Binder variants against a Micromonosporaceae DUF402 protein

The site on this DUF402 domain-containing protein from Micromonosporaceae posed a problem of mixed chemistry: a helix exposed nonpolar side chains among acidic ones, beside loops rich in basic residues. Covering such a surface displaces water from oily and charged groups alike. All structures and binding effects described here were computed, and none was measured.

Target sequence: MNVEMRFTKWGGRRHWVYRLERLGEDEHGQWFGGRSGTVMRRGEDPPVVQPHDFVTLVPATGSWIAWFNAAGADTPIAVYIDVTTRPRVDDEAIHAVDLDLDVIRLWDGEVRVLDEDEFADHQVLYGYPPEVIEQARATTDELVTRLTAGVQPFETAARQRLAGFATG

Starting minibinder, 87 residues and the initial running best: EPTYGGIERLEDELGQYYRIEIDDERVLMLWFDEQDDVVALRLGERAGRGYAMTVLARAPVPRERFDEVEEEALALADAVADALAAE

Folding the sequences together gives this model.
Amino acid sequence: MNVEMRFTKWGGRRHWVYRLERLGEDEHGQWFGGRSGTVMRRGEDPPVVQPHDFVTLVPATGSWIAWFNAAGADTPIAVYIDVTTRPRVDDEAIHAVDLDLDVIRLWDGEVRVLDEDEFADHQVLYGYPPEVIEQARATTDELVTRLTAGVQPFETAARQRLAGFATG
Amino acid sequence: EPTYGGIERLEDELGQYYRIEIDDERVLMLWFDEQDDVVALRLGERAGRGYAMTVLARAPVPRERFDEVEEEALALADAVADALAAE
Repeated sequence: MNVEMRFTKWGGRRHWVYRLERLGEDEHGQWFGGRSGTVMRRGEDPPVVQPHDFVTLVPATGSWIAWFNAAGADTPIAVYIDVTTRPRVDDEAIHAVDLDLDVIRLWDGEVRVLDEDEFADHQVLYGYPPEVIEQARATTDELVTRLTAGVQPFETAARQRLAGFATG
Repeated sequence: EPTYGGIERLEDELGQYYRIEIDDERVLMLWFDEQDDVVALRLGERAGRGYAMTVLARAPVPRERFDEVEEEALALADAVADALAAE
């Protein structure tokens, strides 16, 4: 069953939109898959085509969405996590407001936080409320801790979903 | 020279903005908002975990006229930055 990932920026501003396949739900949340060839669109920008399979987790709790690349992907990034407002999933779509900050883990295990300058600028440009800023930073700190420690779902749970998706 | 930072031109997903550092605690941003057809001047002041934002000036401007008003908007932003730095 297909759903649409619908990211926006604060204030309903356009961000990335793309289609995913629903893979199921477990204690970690709801899982989705994207095939090599998935087209990502954002307004009038040139579309971006994904060259490899991936899975996405919308967590049962928390304000983030994780993306896990298939092994052998031509990218240094194994895990890419968008810090967001609390995601909402309905029958047609996944809704989340992207709050700029991203937490990534490379194939060698290194964890990095991206786009801190953009997050700072958007606080002024878009006028983030103080509680949104605080939650985004707390979520980022939590994700850095969890990815660095190598805890689920960022380990075998994600690999199992990727393996299952690849055979279907 | 004034104590404010240089003017930096930046772009995001829906437009461009100019960033002017007033001091270690304050930043002034002039934003050409292509989604809402607005030119806005906003002040950010450090507040612990981020910035407190204040709108100093805001005008509806169709996006096709942004180039037309840019020089005047920058002159206003620069004047405001100078005034804030003198405080």

The first design changed binder arginine 42 to valine. This strand residue had rested against target Val124 and Leu125 and hydrogen bonded to the Leu125 backbone. The predicted verdict was strongly detrimental. No reliable binding pose emerged, perhaps because valine lacks both the reach and a side-chain hydrogen bond donor.

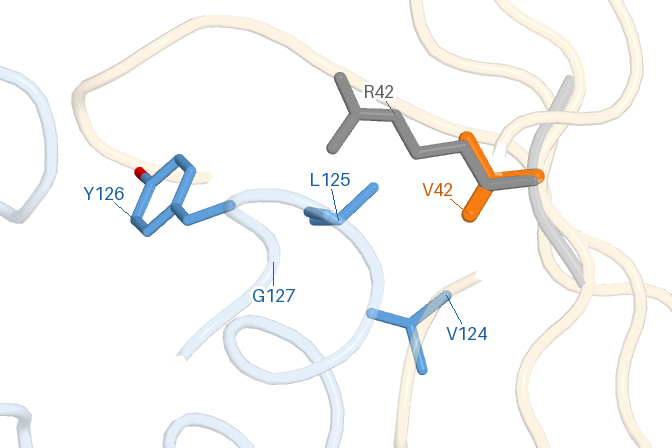
Arginine 42 to valine on the earlier pose, with the old side chain gray, the new one orange, and target residues including Val124 and Leu125 blue. Here and below, any dashes link polar atoms that lie close in one sampled model; the text counts only contacts that most of the models share.

Next, glycine 44, on the same binder strand and only grazing target Val124, became phenylalanine. The substitution was predicted to reduce affinity sharply. The binder could not be placed with confidence, suggesting too little room for a ring.

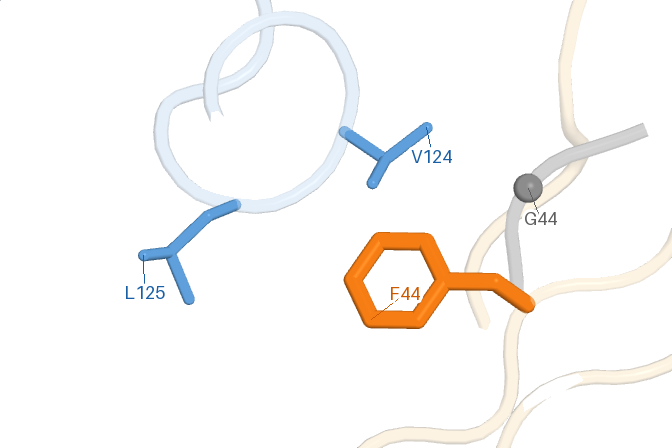
Glycine 44 to phenylalanine beside target Val124 and Leu125.

Another design combined aspartate 36 to alanine with arginine 42 to histidine. The binder's loop aspartate had formed a salt bridge with target Arg13, while its arginine had bonded to the target Leu125 backbone. The pair amounted to a large downgrade in modelled binding. The pose became uncertain, and neither mutation could be blamed alone.

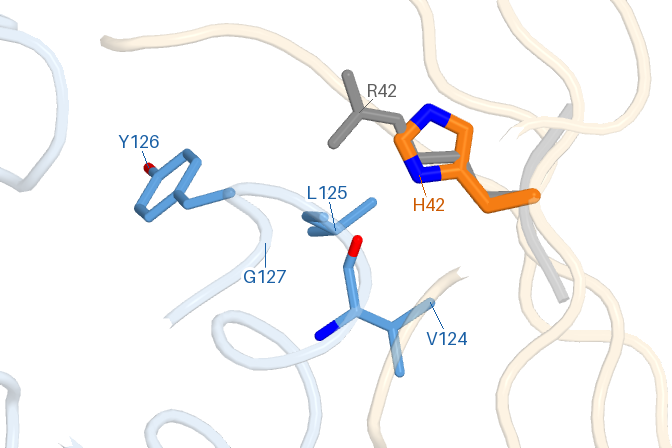
Arginine 42 to histidine on the earlier pose, near target Val124 and Leu125.

Glutamate 13 to histidine altered a binder loop residue that touched target Lys9 and Arg42, pairing with the lysine's charge while lying near acidic target Glu118. Against the running best, the prediction was far worse. No dependable pose remained, possibly because the basic pocket favored a carboxylate.

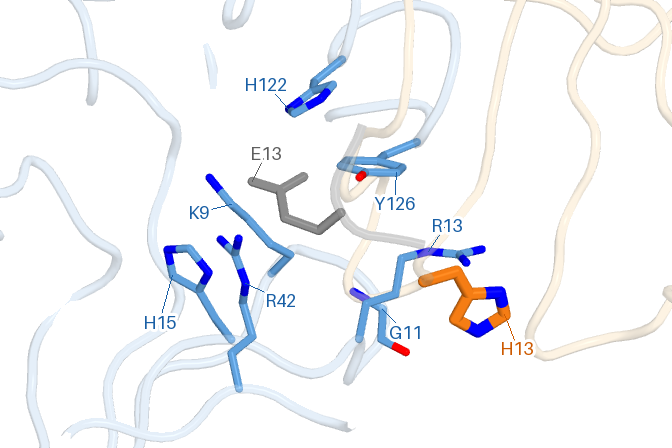
Glutamate 13 to histidine on the earlier pose, near target Lys9, His15 and Arg42.

Glycine 44 to tyrosine revisited the binder position that skimmed target Val124. After this mutation, the binder showed a large predicted loss of affinity. As with phenylalanine, its placement was unresolved, consistent with crowding.

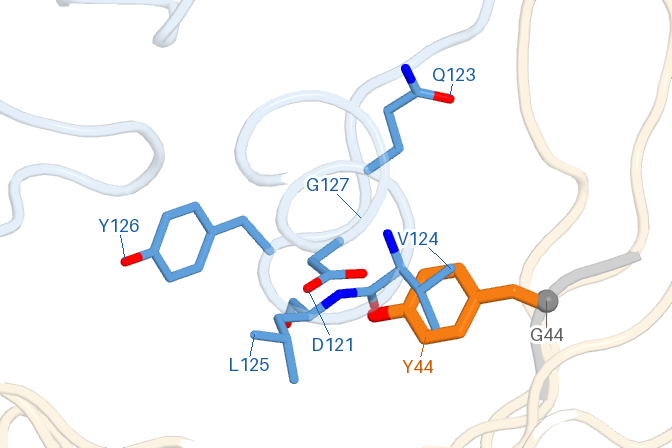
Glycine 44 to tyrosine on the earlier pose, near target Val124 and Leu125.

Aspartate 12 to leucine replaced a binder loop residue hydrogen bonded to target Tyr126. The computed effect was severely detrimental. No convincing complex formed, plausibly because leucine's side chain cannot accept that bond.

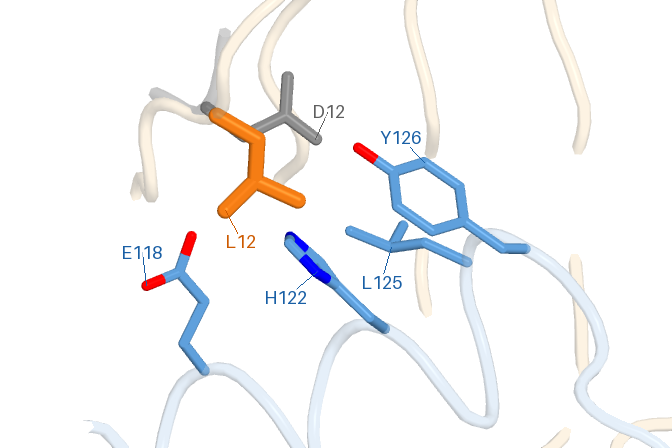
Aspartate 12 to leucine on the earlier pose, near target His122 and Tyr126.

Arginine 49 to asparagine changed a binder loop residue that formed a salt bridge with target Glu134, leaned on target Arg137 and bonded to it through its own backbone. The substitution enhanced predicted affinity and became the running best. Asparagine kept both Arg137 contacts without the salt bridge, and binder Glu13 gained a backbone hydrogen bond to target Arg14. A shorter side chain may have sat more comfortably beside Arg137.

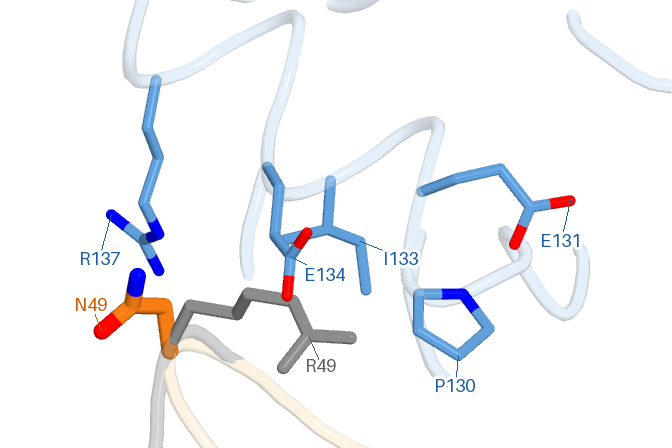
Arginine 49 to asparagine beside target Glu134 and Arg137.

Leucine 14 to tryptophan was then paired with glycine 44 to tyrosine. The binder's loop leucine had contacted target Arg13, Arg14 and Tyr126, and its glycine had brushed target Val124. This was a steep downgrade in expected binding, with no trustworthy pose. Tyr44 had already fared badly alone, so tryptophan's effect remained unknown.

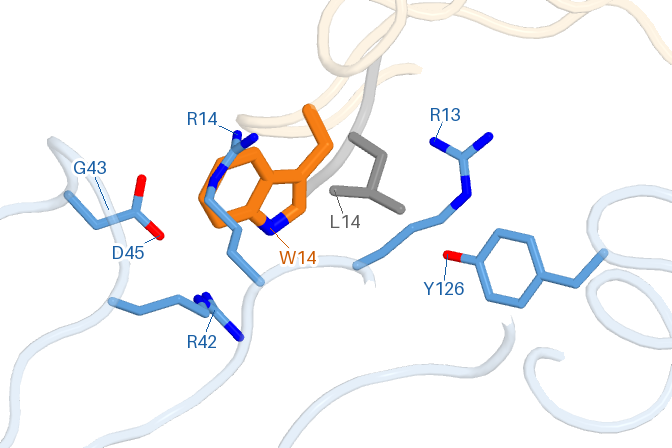
Leucine 14 to tryptophan on the earlier pose, near target Arg13, Arg14 and Tyr126.

Arginine 42 to tyrosine replaced the binder's link to the target Leu125 backbone. It was computed to be far worse than the running best. The docking was uncertain, and tyrosine's rigidly held hydroxyl probably could not stand in for arginine's flexible donor group.

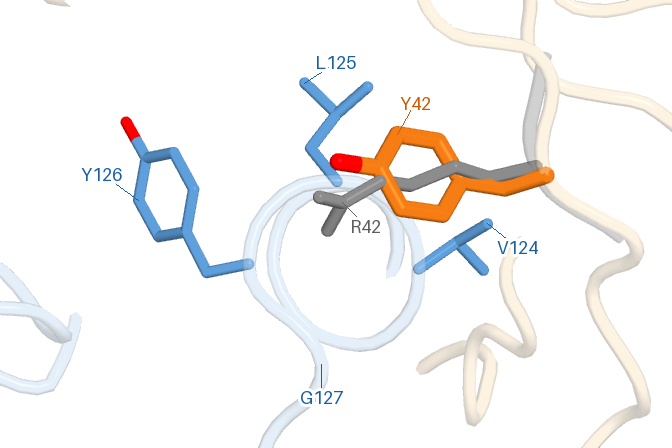
Arginine 42 to tyrosine on the earlier pose, near target Val124 and Leu125.

Leucine 14 to glutamine changed the binder residue lying against target Arg13, Arg14 and Tyr126. Afterward the binder showed a predicted gain in affinity, and the mutation was kept. Glutamine still touched Arg13 and Tyr126 and added a hydrogen bond to the Arg14 backbone, while binder Glu13 regained packing against target Lys9. An amide apparently suited this loop's exposed backbone better than a hydrocarbon did.

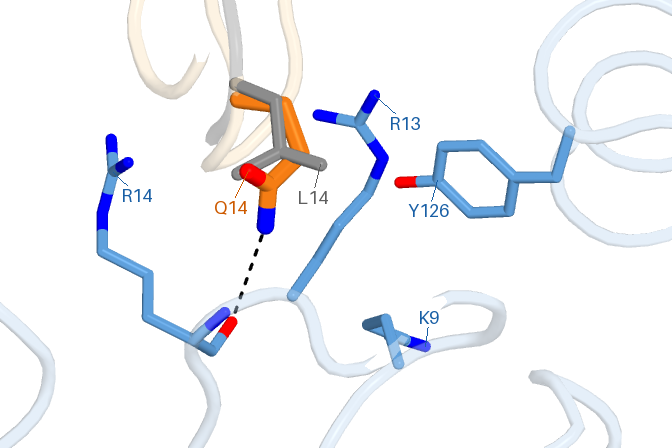
Leucine 14 to glutamine beside target Arg13, Arg14 and Tyr126.

Methionine 29 to leucine came with methionine 53 to serine, both on binder strands. The former had covered target Asp121, Val124 and Leu125, and the latter target Val124 and Gly127. The predicted verdict was beneficial, and both were carried forward. Leu29 retained the same partners, while Ser53 gave up Gly127, stayed against Val124 and bonded to its backbone. Elsewhere, binder Asp12 settled against target His122 and nearer the like charge of target Glu118, and binder Glu13 traded its salt bridge with target Lys9 for a hydrogen bond to target His15. Either leucine's lower flexibility or serine's new bond could have helped, but their effects were not separated.

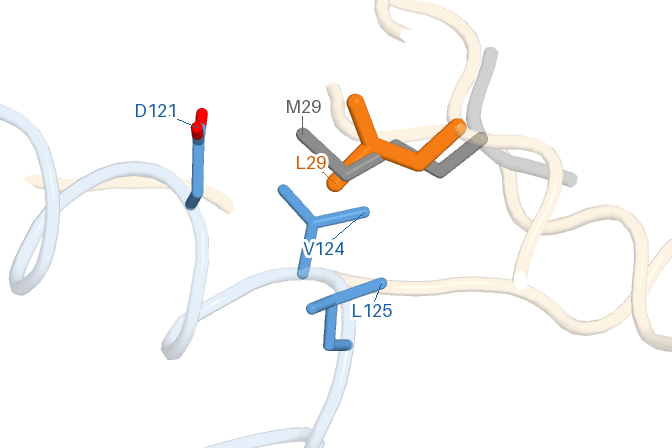
Methionine 29 to leucine beside target Asp121, Val124 and Leu125.

Asparagine 49 to aspartate altered the binder residue resting on target Arg137. The substitution was about neutral for predicted affinity, so asparagine stayed. The packing and backbone hydrogen bond persisted, suggesting that a negative charge added little here.

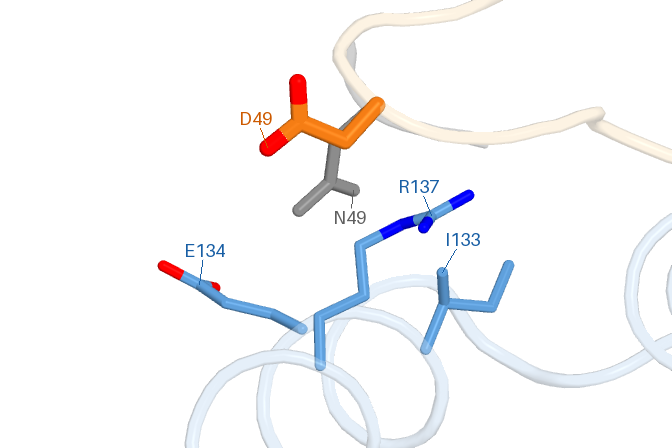
Asparagine 49 to aspartate beside target Glu134 and Arg137.

Tyrosine 51 to arginine changed a binder strand residue that lay on target Val124 and bonded through its backbone to target Gln123. It proved a major downgrade in modelled binding, leaving no reliable pose. Arginine could in principle keep a backbone bond, so the missing ring was the likelier cause.

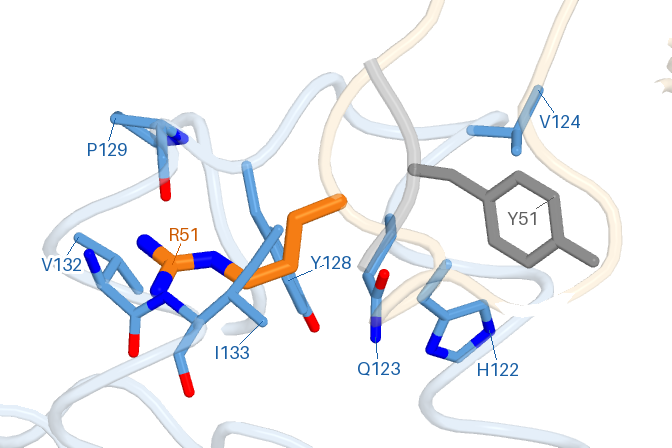
Tyrosine 51 to arginine on the earlier pose, near target Gln123 and Val124.

Arginine 42 to alanine shortened a binder side chain that by then touched target Val124 and Leu125 and bonded to both backbones. The prediction was worse than for the running best. Alanine scarcely reached Val124, and binder Glu13 switched from its bond with target His15 back to the Lys9 salt bridge. Losing arginine's bonds at the helix end could explain this result and the other replacements here.

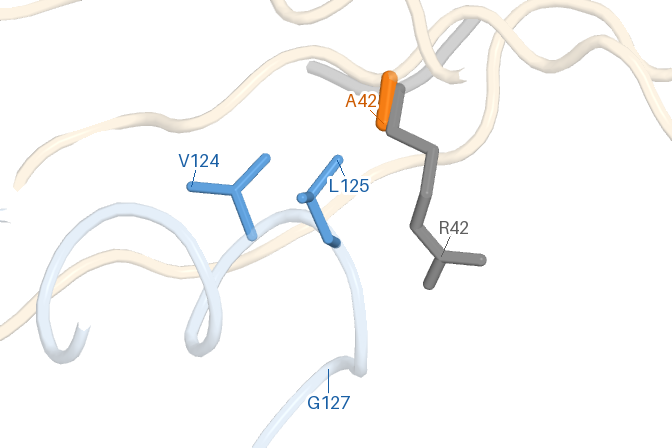
Arginine 42 to alanine beside target Val124 and Leu125.

Glutamate 13 to phenylalanine was combined with tryptophan 31 to glutamate. The binder's glutamate had touched target Lys9, bonded to His15 and formed a salt bridge with target Arg42, while its strand tryptophan had spanned target Arg13, Leu125 and Tyr126. After both mutations, predicted affinity fell far below the running best. Phe13 packed broadly, adding target Glu118 and His122, but Glu31 kept only Leu125, and binder Asp33 and Asp36 lost their salt bridges to target Arg13. Tryptophan may have held that arginine in place, although this design did not isolate its role.

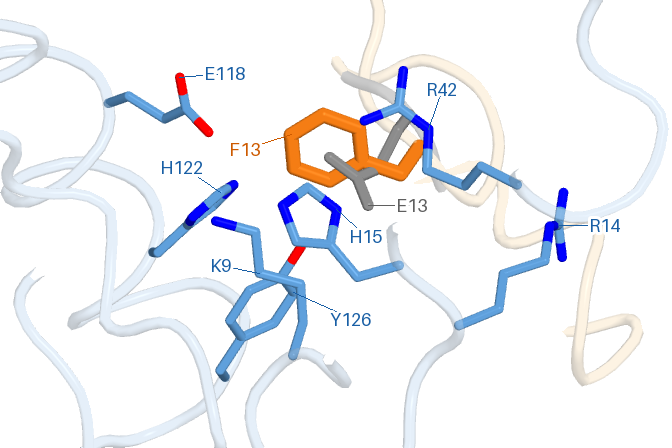
Glutamate 13 to phenylalanine among target Lys9, His15, Arg42, Glu118 and His122.

Leucine 29 to tryptophan enlarged the binder residue facing target Asp121, Val124 and Leu125. The computed verdict was heavily detrimental. No credible pose was found, probably because the indole was too large to fit against the helix.

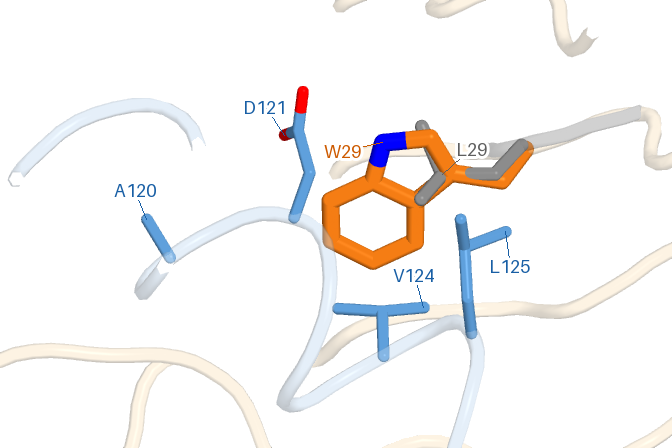
Leucine 29 to tryptophan on the earlier pose, near target Asp121, Val124 and Leu125.

Leucine 29 to asparagine put a polar group of similar size on the same target patch. The substitution reduced predicted affinity. Asn29 kept target Val124 and Leu125 but lost Asp121, and binder Trp31 lost contact with target Arg13. An amide was presumably a poorer partner for this largely nonpolar spot.

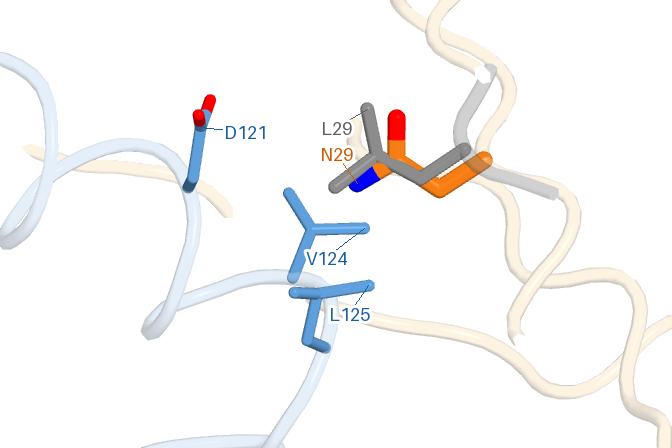
Leucine 29 to asparagine beside target Asp121, Val124 and Leu125.

The best design overall carried leucine 14 to glutamine, methionine 29 to leucine, arginine 49 to asparagine and methionine 53 to serine. It was predicted to bind far better than the start, with a confidently modelled interface.

Final sequence: EPTYGGIERLEDEQGQYYRIEIDDERVLLLWFDEQDDVVALRLGERAGNGYASTVLARAPVPRERFDEVEEEALALADAVADALAAE

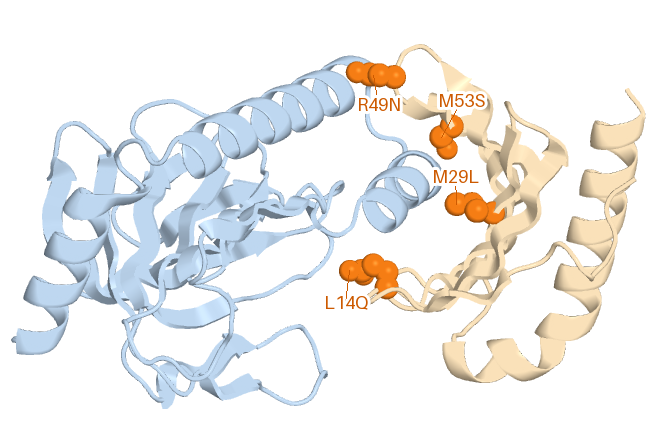
The whole final complex, with the target pale blue, the binder pale orange and side chains that differ from the start as orange spheres.

The predictions favored a binder sheet that covered target Val124 and Leu125 while hydrogen bonding to their backbones. That meant a medium-sized nonpolar residue at binder position 29, aromatic Trp31 and Tyr51, arginine at 42 and glycine at 44, with Ser53 favored in combination with Leu29. Binder Tyr17 and Arg19 engaged target Asp121, though neither was varied.

Around that core, the predictions favored polar binder residues: Asp12 for target Tyr126, Glu13 for the basic pocket, Gln14 for the target Arg14 backbone, and Asp33 and Asp36 for target Arg13, although those two were never tested singly. Position 49 did about equally well with asparagine or aspartate. The changes to avoid were large rings at 29 or 44, an amide at 29, replacing Arg42 or Tyr51, and removing the acids at 12 and 13.